The target was a winged helix-turn-helix domain-containing protein from Bacillota, a member of a fold family best known for binding DNA. Its sequence, which may be one domain of a longer protein, was: MEGKEVNLTVTEYKLLEILAKNKGKVITKDRLLDKVWDSNGNFVDENTLSVNIRRLRKKIEKDSKKPEYIITVFGIGYTFGE

The site combined a helix carrying charged residues (K29, D30, R31 and K35), the loop before it (N22 to T28), and two strands, I71 to V73 and I76 to T79, joined by a turn at F74 and G75. It therefore offered apolar surface (I18, V26, I71, V73, F74, I76) beside mostly basic charge.

The binder was an antibody Fv, numbered sequentially along each chain. The starting VH and VL were: VH: QVQLQESGPGLVKPSETLSLTCTVSGGSILSKNQDWGWIRQPPGKGLEWIGSIFHDRSTYYNPSLKSRVTISVDTSKNQFSLKMNSMTAADTAVYYCARGDYIYDESGLWVSPNLFVYWGQGTLVTVSS VL: QSALTQPPSVSGAPGQRVAISCTGSSANIGLKNNVHWYQQLPRTAPKLLIYGSSNRPSGVPDRFSGSQSGTSASLVITGLQPEDEADYFCQSLRIREQSVVFGTGTKVTVL

In the starting model, VH W110 in CDR-H3 reached into a pocket lined by I18, N22, K25, V26 and I27, and VH V111 paired backbone to backbone with V26. VH F54 and Y60 in CDR-H2 covered F74, while VH D56 formed a salt bridge with K29. VL L31 and K32 sat at G24, and CDR-L3 lay along I71 to F74. All of these structures were modelled, and every effect on binding reported here is likewise a calculated interface score, not a laboratory measurement. Each candidate was built on the parent, meaning the best-scoring design up to that point.

The first candidate carried VH N33Y in CDR-H1 and VL L93E in CDR-L3. N33 had no lasting contact with the target, whereas L93 rested against F74. Predicted affinity fell sharply, and the parent was kept. No reliable pose was obtained for either new side chain, so the contacts did not explain the loss or show which mutation caused it.

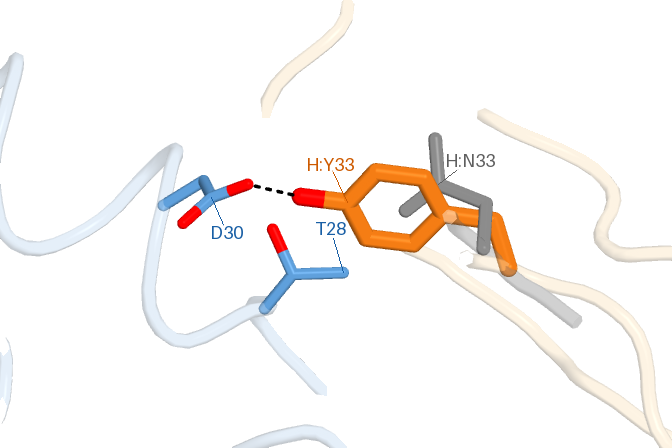
VH N33Y in close-up, with the old side chain in gray, the new one in orange and target residues T28 and D30 in blue. Dashes in these pictures mark polar contacts in a single prediction; the text counts only contacts that most of the models share.

The next candidate paired VL L31N in CDR-L1 with VL L93E. L31 had touched G24 and T79, and L93 had touched F74. The pair was disfavored by the calculation, and the parent stayed in place. N31 made only marginal contact with K25, E93 made none that lasted, and the binder shifted on the target. VH D56 exchanged its salt bridge with K29 for a hydrogen bond to the backbone of G75. Replacing apolar leucine with polar asparagine may have weakened the L1 contact, but the two mutations were not separated.

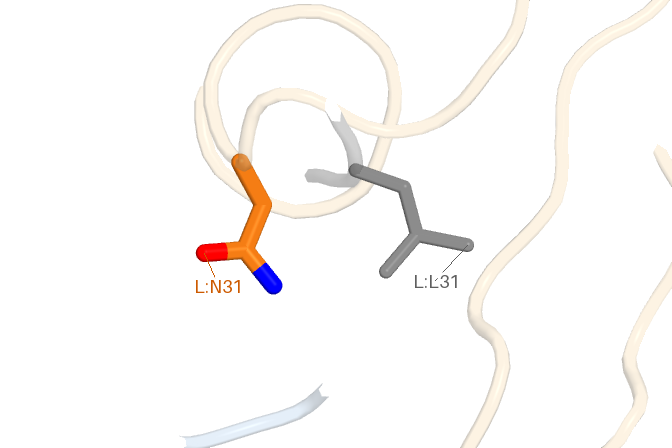
VL L31N, with the old binder laid onto the new pose and no target residue close enough to be drawn.

VH Y102K in CDR-H3 was then combined with VL I95Q in CDR-L3. Y102 had packed against I76, and I95 against I71. The candidate scored level with the parent, which was retained. K102 lay against T28 and I76, and Q95 still touched I71, although the D56–K29 salt bridge disappeared. The carbon chain of lysine probably preserved some of the apolar contact that tyrosine had made.

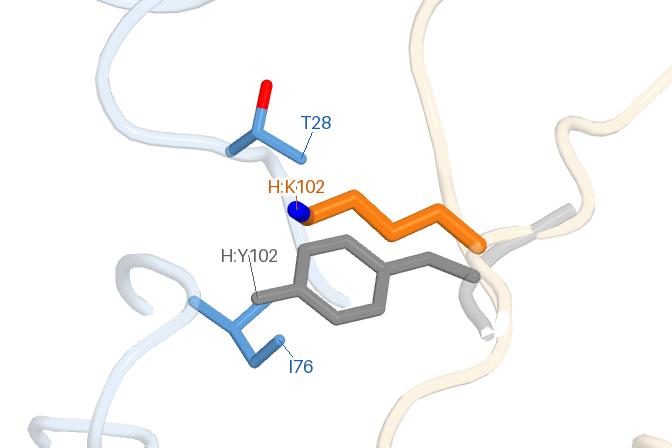
VH Y102K in close-up, with target residues T28 and I76.

VL L31I and VL R96Q came next. L31 contacted G24 and T79, while the side chain of R96 hydrogen-bonded to the backbone of P67. Predicted binding was essentially unchanged, so the parent was not replaced. I31 kept G24 but not T79, and Q96 had no steady partner. Isoleucine is as apolar as leucine, which may be why the change at position 31 was tolerated here.

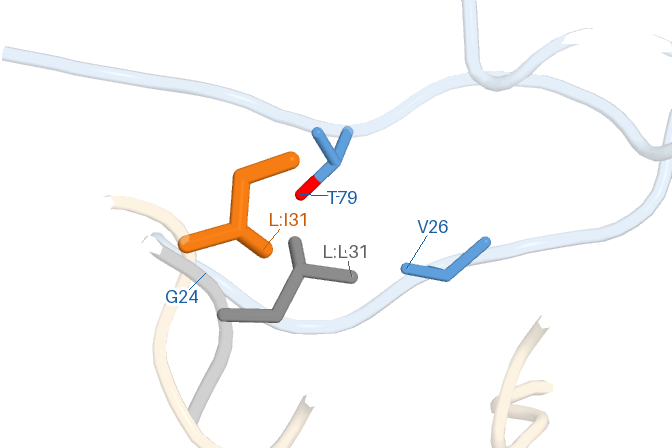
VL L31I in close-up, with target residues G24, V26 and T79.

Another candidate joined VH Y104F in CDR-H3 to VL N34F in CDR-L1. Y104 had hydrogen-bonded to T28 and packed against T28 and R31; N34 had not engaged the target. The combination scored below the parent, which remained. F104 kept both packing contacts but, lacking the hydroxyl, lost the hydrogen bond. F34 found nothing to touch, so its added bulk may have brought no return. Which change mattered more could not be determined.

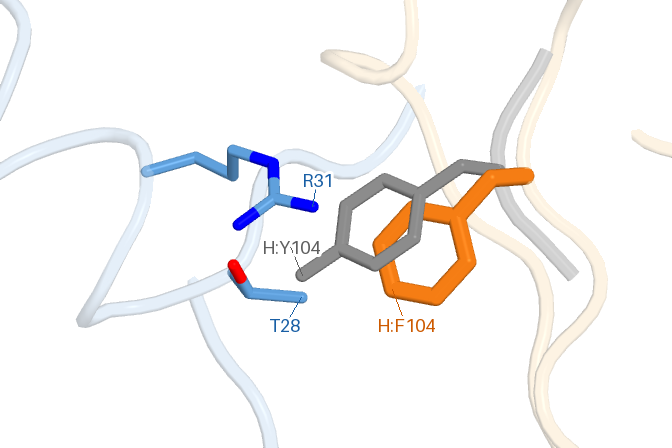
VH Y104F in close-up, with target residues T28 and R31.

VH S58E in CDR-H2 was tested with VH L109E in CDR-H3. S58 had only grazed G75, and L109 had packed against R31 and K35. The calculation put this candidate on a par with the parent, which was kept. E58 made no steady contact, but E109 formed salt bridges with R31 and K35. That new charge pairing may have offset the loss of the D56–K29 salt bridge elsewhere in the interface.

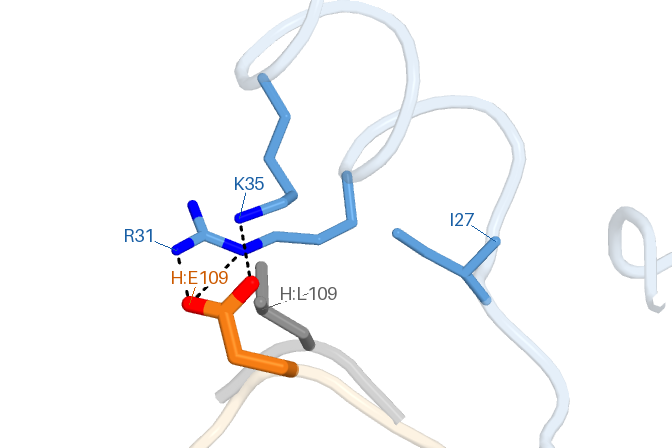
VH L109E in close-up, with target residues I27, R31 and K35.

In the following candidate, VH Y102E accompanied VL L31P. Y102 had packed on I76, and L31 on G24 and T79. The pair was predicted to diminish binding greatly, and the parent stood. Neither new residue could be placed with confidence. A negative charge beside apolar I76, or the rigidity of proline in CDR-L1, could have contributed, but the model did not distinguish between them.

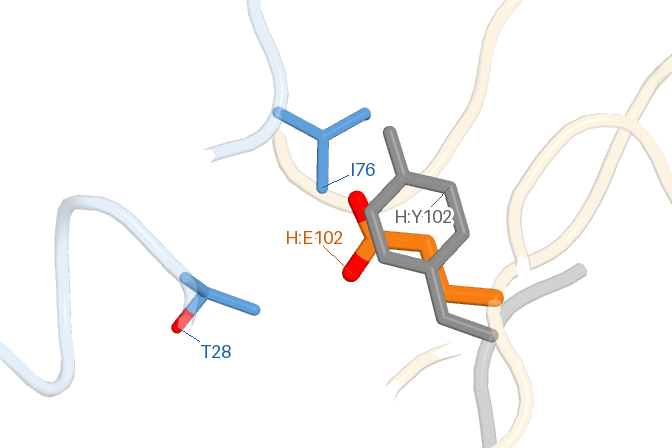
VH Y102E in close-up, with target residues T28 and I76.

VL L31N returned, this time with VL S99Y in CDR-L3. L31 touched G24 and T79, and S99 made slight contact with F74. This candidate scored far below the parent, which was unchanged. Neither N31 nor Y99 held a steady contact, and the D56–K29 salt bridge and the Y104–T28 hydrogen bond were both lost. The loss of apolar contact at position 31 may have played a part, alongside the poorly used bulk of Y99.

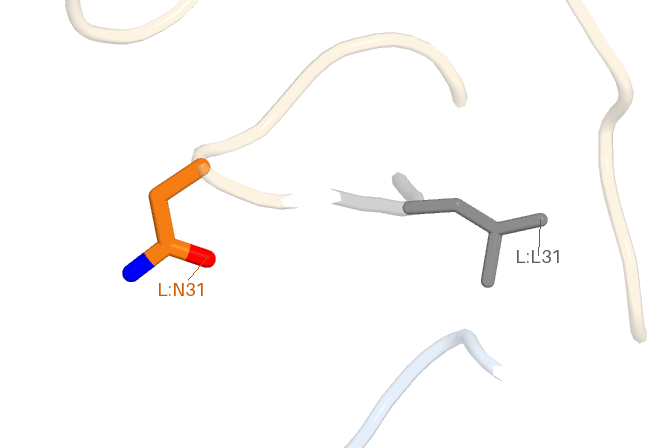
VL L31N, with the old binder laid onto the new pose and no target residue close enough to be drawn.

VL L93E was next combined with VL V100I, also in CDR-L3. L93 had packed against F74, and V100 had only skimmed it. Predicted affinity rose, and this candidate became the parent. E93 made no steady contact, but I100 packed against F74, and I95 now reached V73 and F74 as well as I71. The slightly larger apolar side chain of isoleucine probably helped fill space beside F74; whether L93E helped was not resolved.

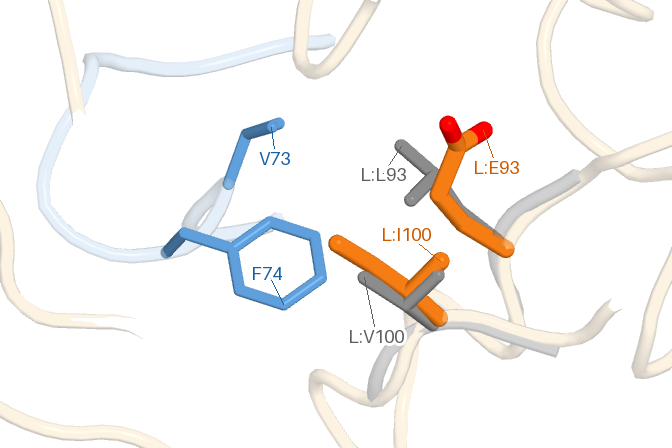
VL L93E and V100I in close-up, with target residues V73 and F74.

On this new parent, VH Y60D in CDR-H2 was joined by VL E93H. The side chain of Y60 had hydrogen-bonded to the backbone of F74 and packed against its ring, while E93 had no steady contact. The calculation strongly disfavored the pair, and the parent was retained. Neither replacement had a dependable pose. Aspartate is small and charged, so it could not have supplied tyrosine's aromatic packing, a plausible but unisolated cause.

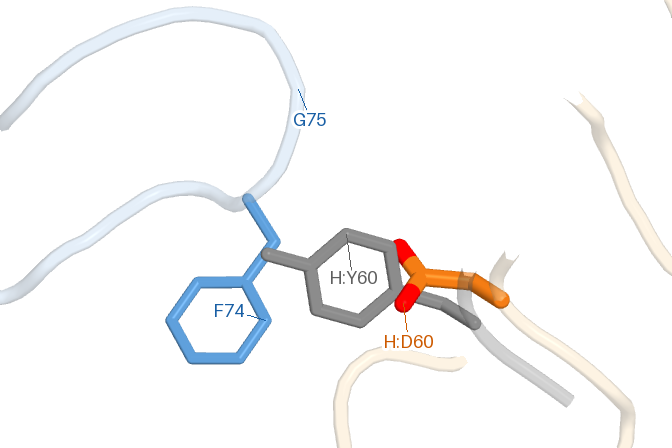
VH Y60D in close-up, with target residues F74 and G75.

VH W110Y in CDR-H3 and VL L31I were tried together. W110 had contacted I18, N22, K25, V26 and I27; in this parent, L31 touched V26 and T79. Predicted binding weakened, leaving the parent in place. Y110 gained a hydrogen bond to N22 but lost contact with I18, and I31 touched only G24. The smaller tyrosine ring may have filled the pocket less completely, though L31I could also have contributed.

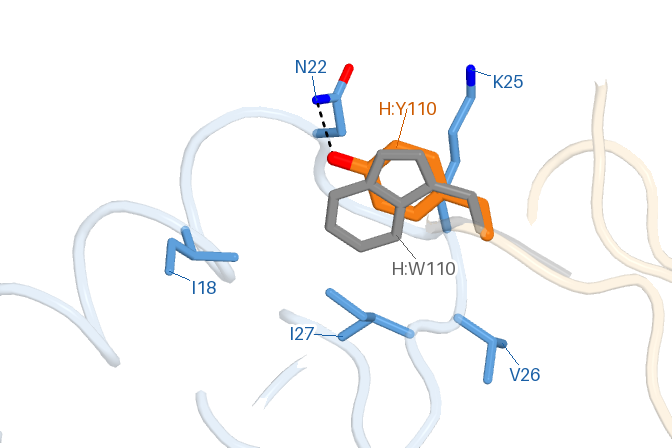
VH W110Y in close-up, with target residues I18, N22, K25, V26 and I27.

Two neighbors in CDR-L3 then changed at once: VL I95Q and VL R96L. I95 had packed on I71, V73 and F74, while the side chain of R96 hydrogen-bonded to the backbone of E68 and lay against E68 and I71. The candidate scored below the parent, which was kept. Q95 made only fleeting contact with I71, T72 and V73, and L96 made none that lasted. Polar glutamine probably suited this apolar patch less well, and leucine could not replace arginine's hydrogen bond.

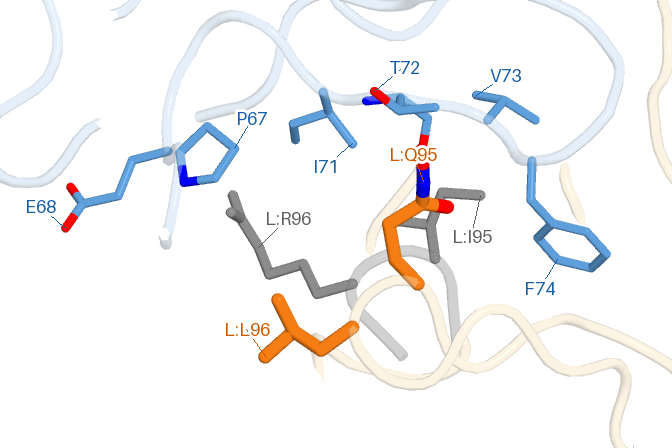
VL I95Q and R96L in close-up, with target residues P67, E68, I71, T72, V73 and F74.

VH N114R in CDR-H3 was paired with VL L31N. N114 had rested against F74, and L31 against V26 and T79. This combination was predicted to reduce binding, so the parent did not change. R114 made only weak contact with V73, F74 and I76, N31 lost its contacts, and the D56–K29 salt bridge vanished. A charged arginine beside apolar residues may have been a poor match, but the loss of L31 was an equally reasonable explanation.

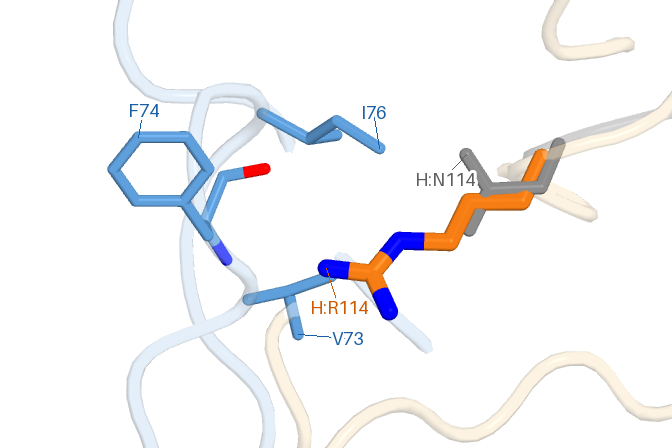
VH N114R in close-up, with target residues V73, F74 and I76.

The next candidate brought together VH N33Y and VH Y104F. N33 had no steady target contact; Y104 hydrogen-bonded to T28 and packed against T28 and R31. The pair was favored by the calculation and became the parent. Y33 packed against T28 and D30 and hydrogen-bonded to D30, while F104 kept its packing on T28 and R31. The new contacts of Y33 probably outweighed the hydrogen bond lost at position 104, although the mutations were not tested separately.

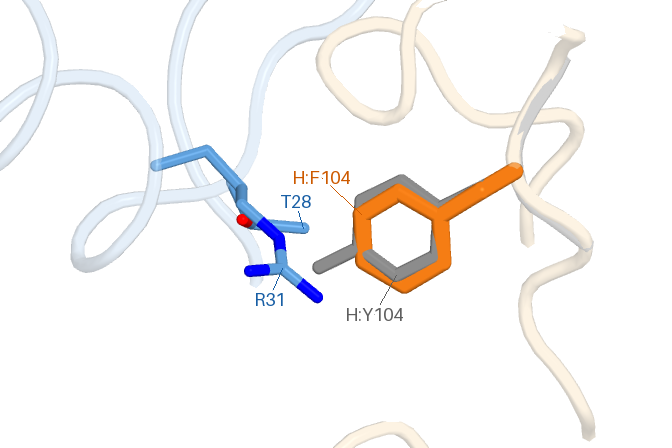
VH Y104F in close-up, with target residues T28 and R31.

Two CDR-L1 mutations, VL L31N and VL N34F, were then introduced. L31 had packed on V26 and T79, and N34 had no steady contact. Predicted affinity declined, and the parent remained. F34 now packed against V26, but N31 only brushed I71, and the backbone pairing between VL K32 and G24 was lost. The gain at position 34 apparently did not make up for these losses.

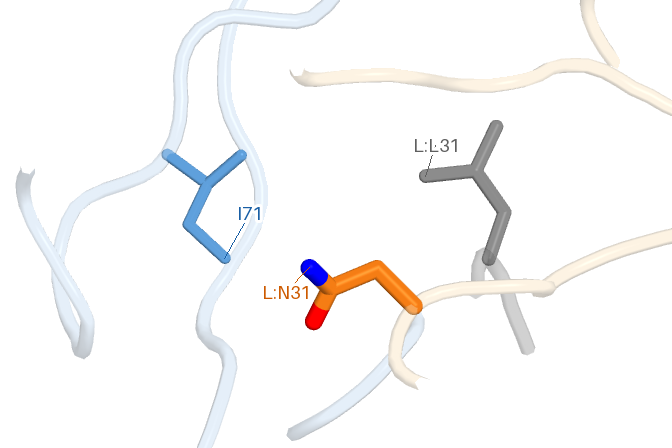
VL L31N, with the old binder laid onto the new pose and target residue I71.

Finally, VL L31N was combined with VL I95L. L31 had touched V26 and T79, and I95 had touched I71, V73 and F74. The candidate scored below the parent, which was not replaced. L95 kept all three contacts, whereas N31 kept none; the K32–G24 backbone pairing and the hydrogen bond from R96 to the backbone of E68 also disappeared. This pointed toward L31N as the likelier source of the loss, without proving it.

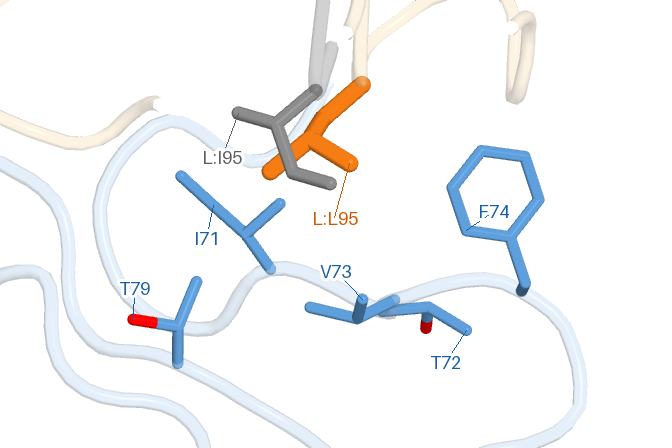
VL I95L in close-up, with target residues I71, T72, V73, F74 and T79.

The overall best was therefore the candidate that added VH N33Y and Y104F to VL L93E and V100I. It scored far above the starting design, and its interface was modelled with confidence. Its VH and VL were: VH: QVQLQESGPGLVKPSETLSLTCTVSGGSILSKYQDWGWIRQPPGKGLEWIGSIFHDRSTYYNPSLKSRVTISVDTSKNQFSLKMNSMTAADTAVYYCARGDYIFDESGLWVSPNLFVYWGQGTLVTVSS VL: QSALTQPPSVSGAPGQRVAISCTGSSANIGLKNNVHWYQQLPRTAPKLLIYGSSNRPSGVPDRFSGSQSGTSASLVITGLQPEDEADYFCQSERIREQSIVFGTGTKVTVL

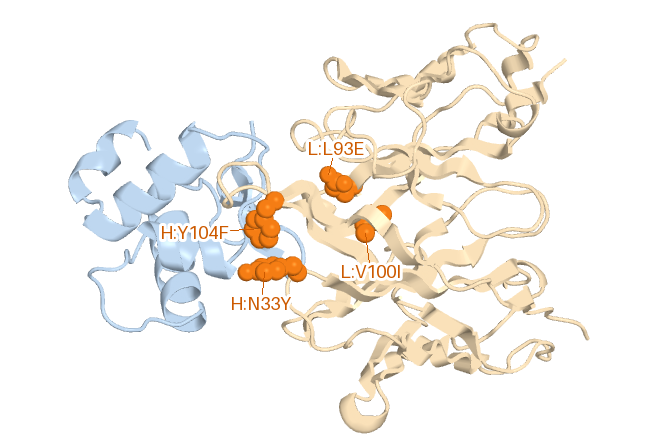
The whole final complex, with the target in pale blue, the binder in pale orange and the side chains that differ from the start as orange spheres.

Taken together, the predictions favored a binder that covers the apolar surface around F74 and matches the charges on the neighboring helix. At VL 31 they favored an apolar side chain: asparagine appeared in five candidates and all scored below their parents, though always beside another mutation. Isoleucine there was neutral once and part of a weaker pair once. VL 95 also appeared to suit an apolar residue, since glutamine was neutral in one setting and part of a loss in another. Isoleucine at VL 100 was a promising way to add contact with F74.

In VH, the results supported keeping a large aromatic residue at 110 for the pocket around V26 and tyrosine at 60 for F74, although each was tested only once and in a pair. An aromatic ring at 104 kept its packing with or without the hydroxyl. Tyrosine at 33 could engage D30, but it appeared in both a large loss and a gain, so its value seemed to depend on context. Near K29, R31 and K35, acidic side chains could form salt bridges, as D56 and E109 did, yet glutamate at 109 brought no net gain.

The patterns to avoid were polar replacements at VL 31, an acidic residue at VH 102 or 60, and added bulk without productive contact, as with phenylalanine at VL 34. These cautions remain tentative, because every candidate changed two positions at once.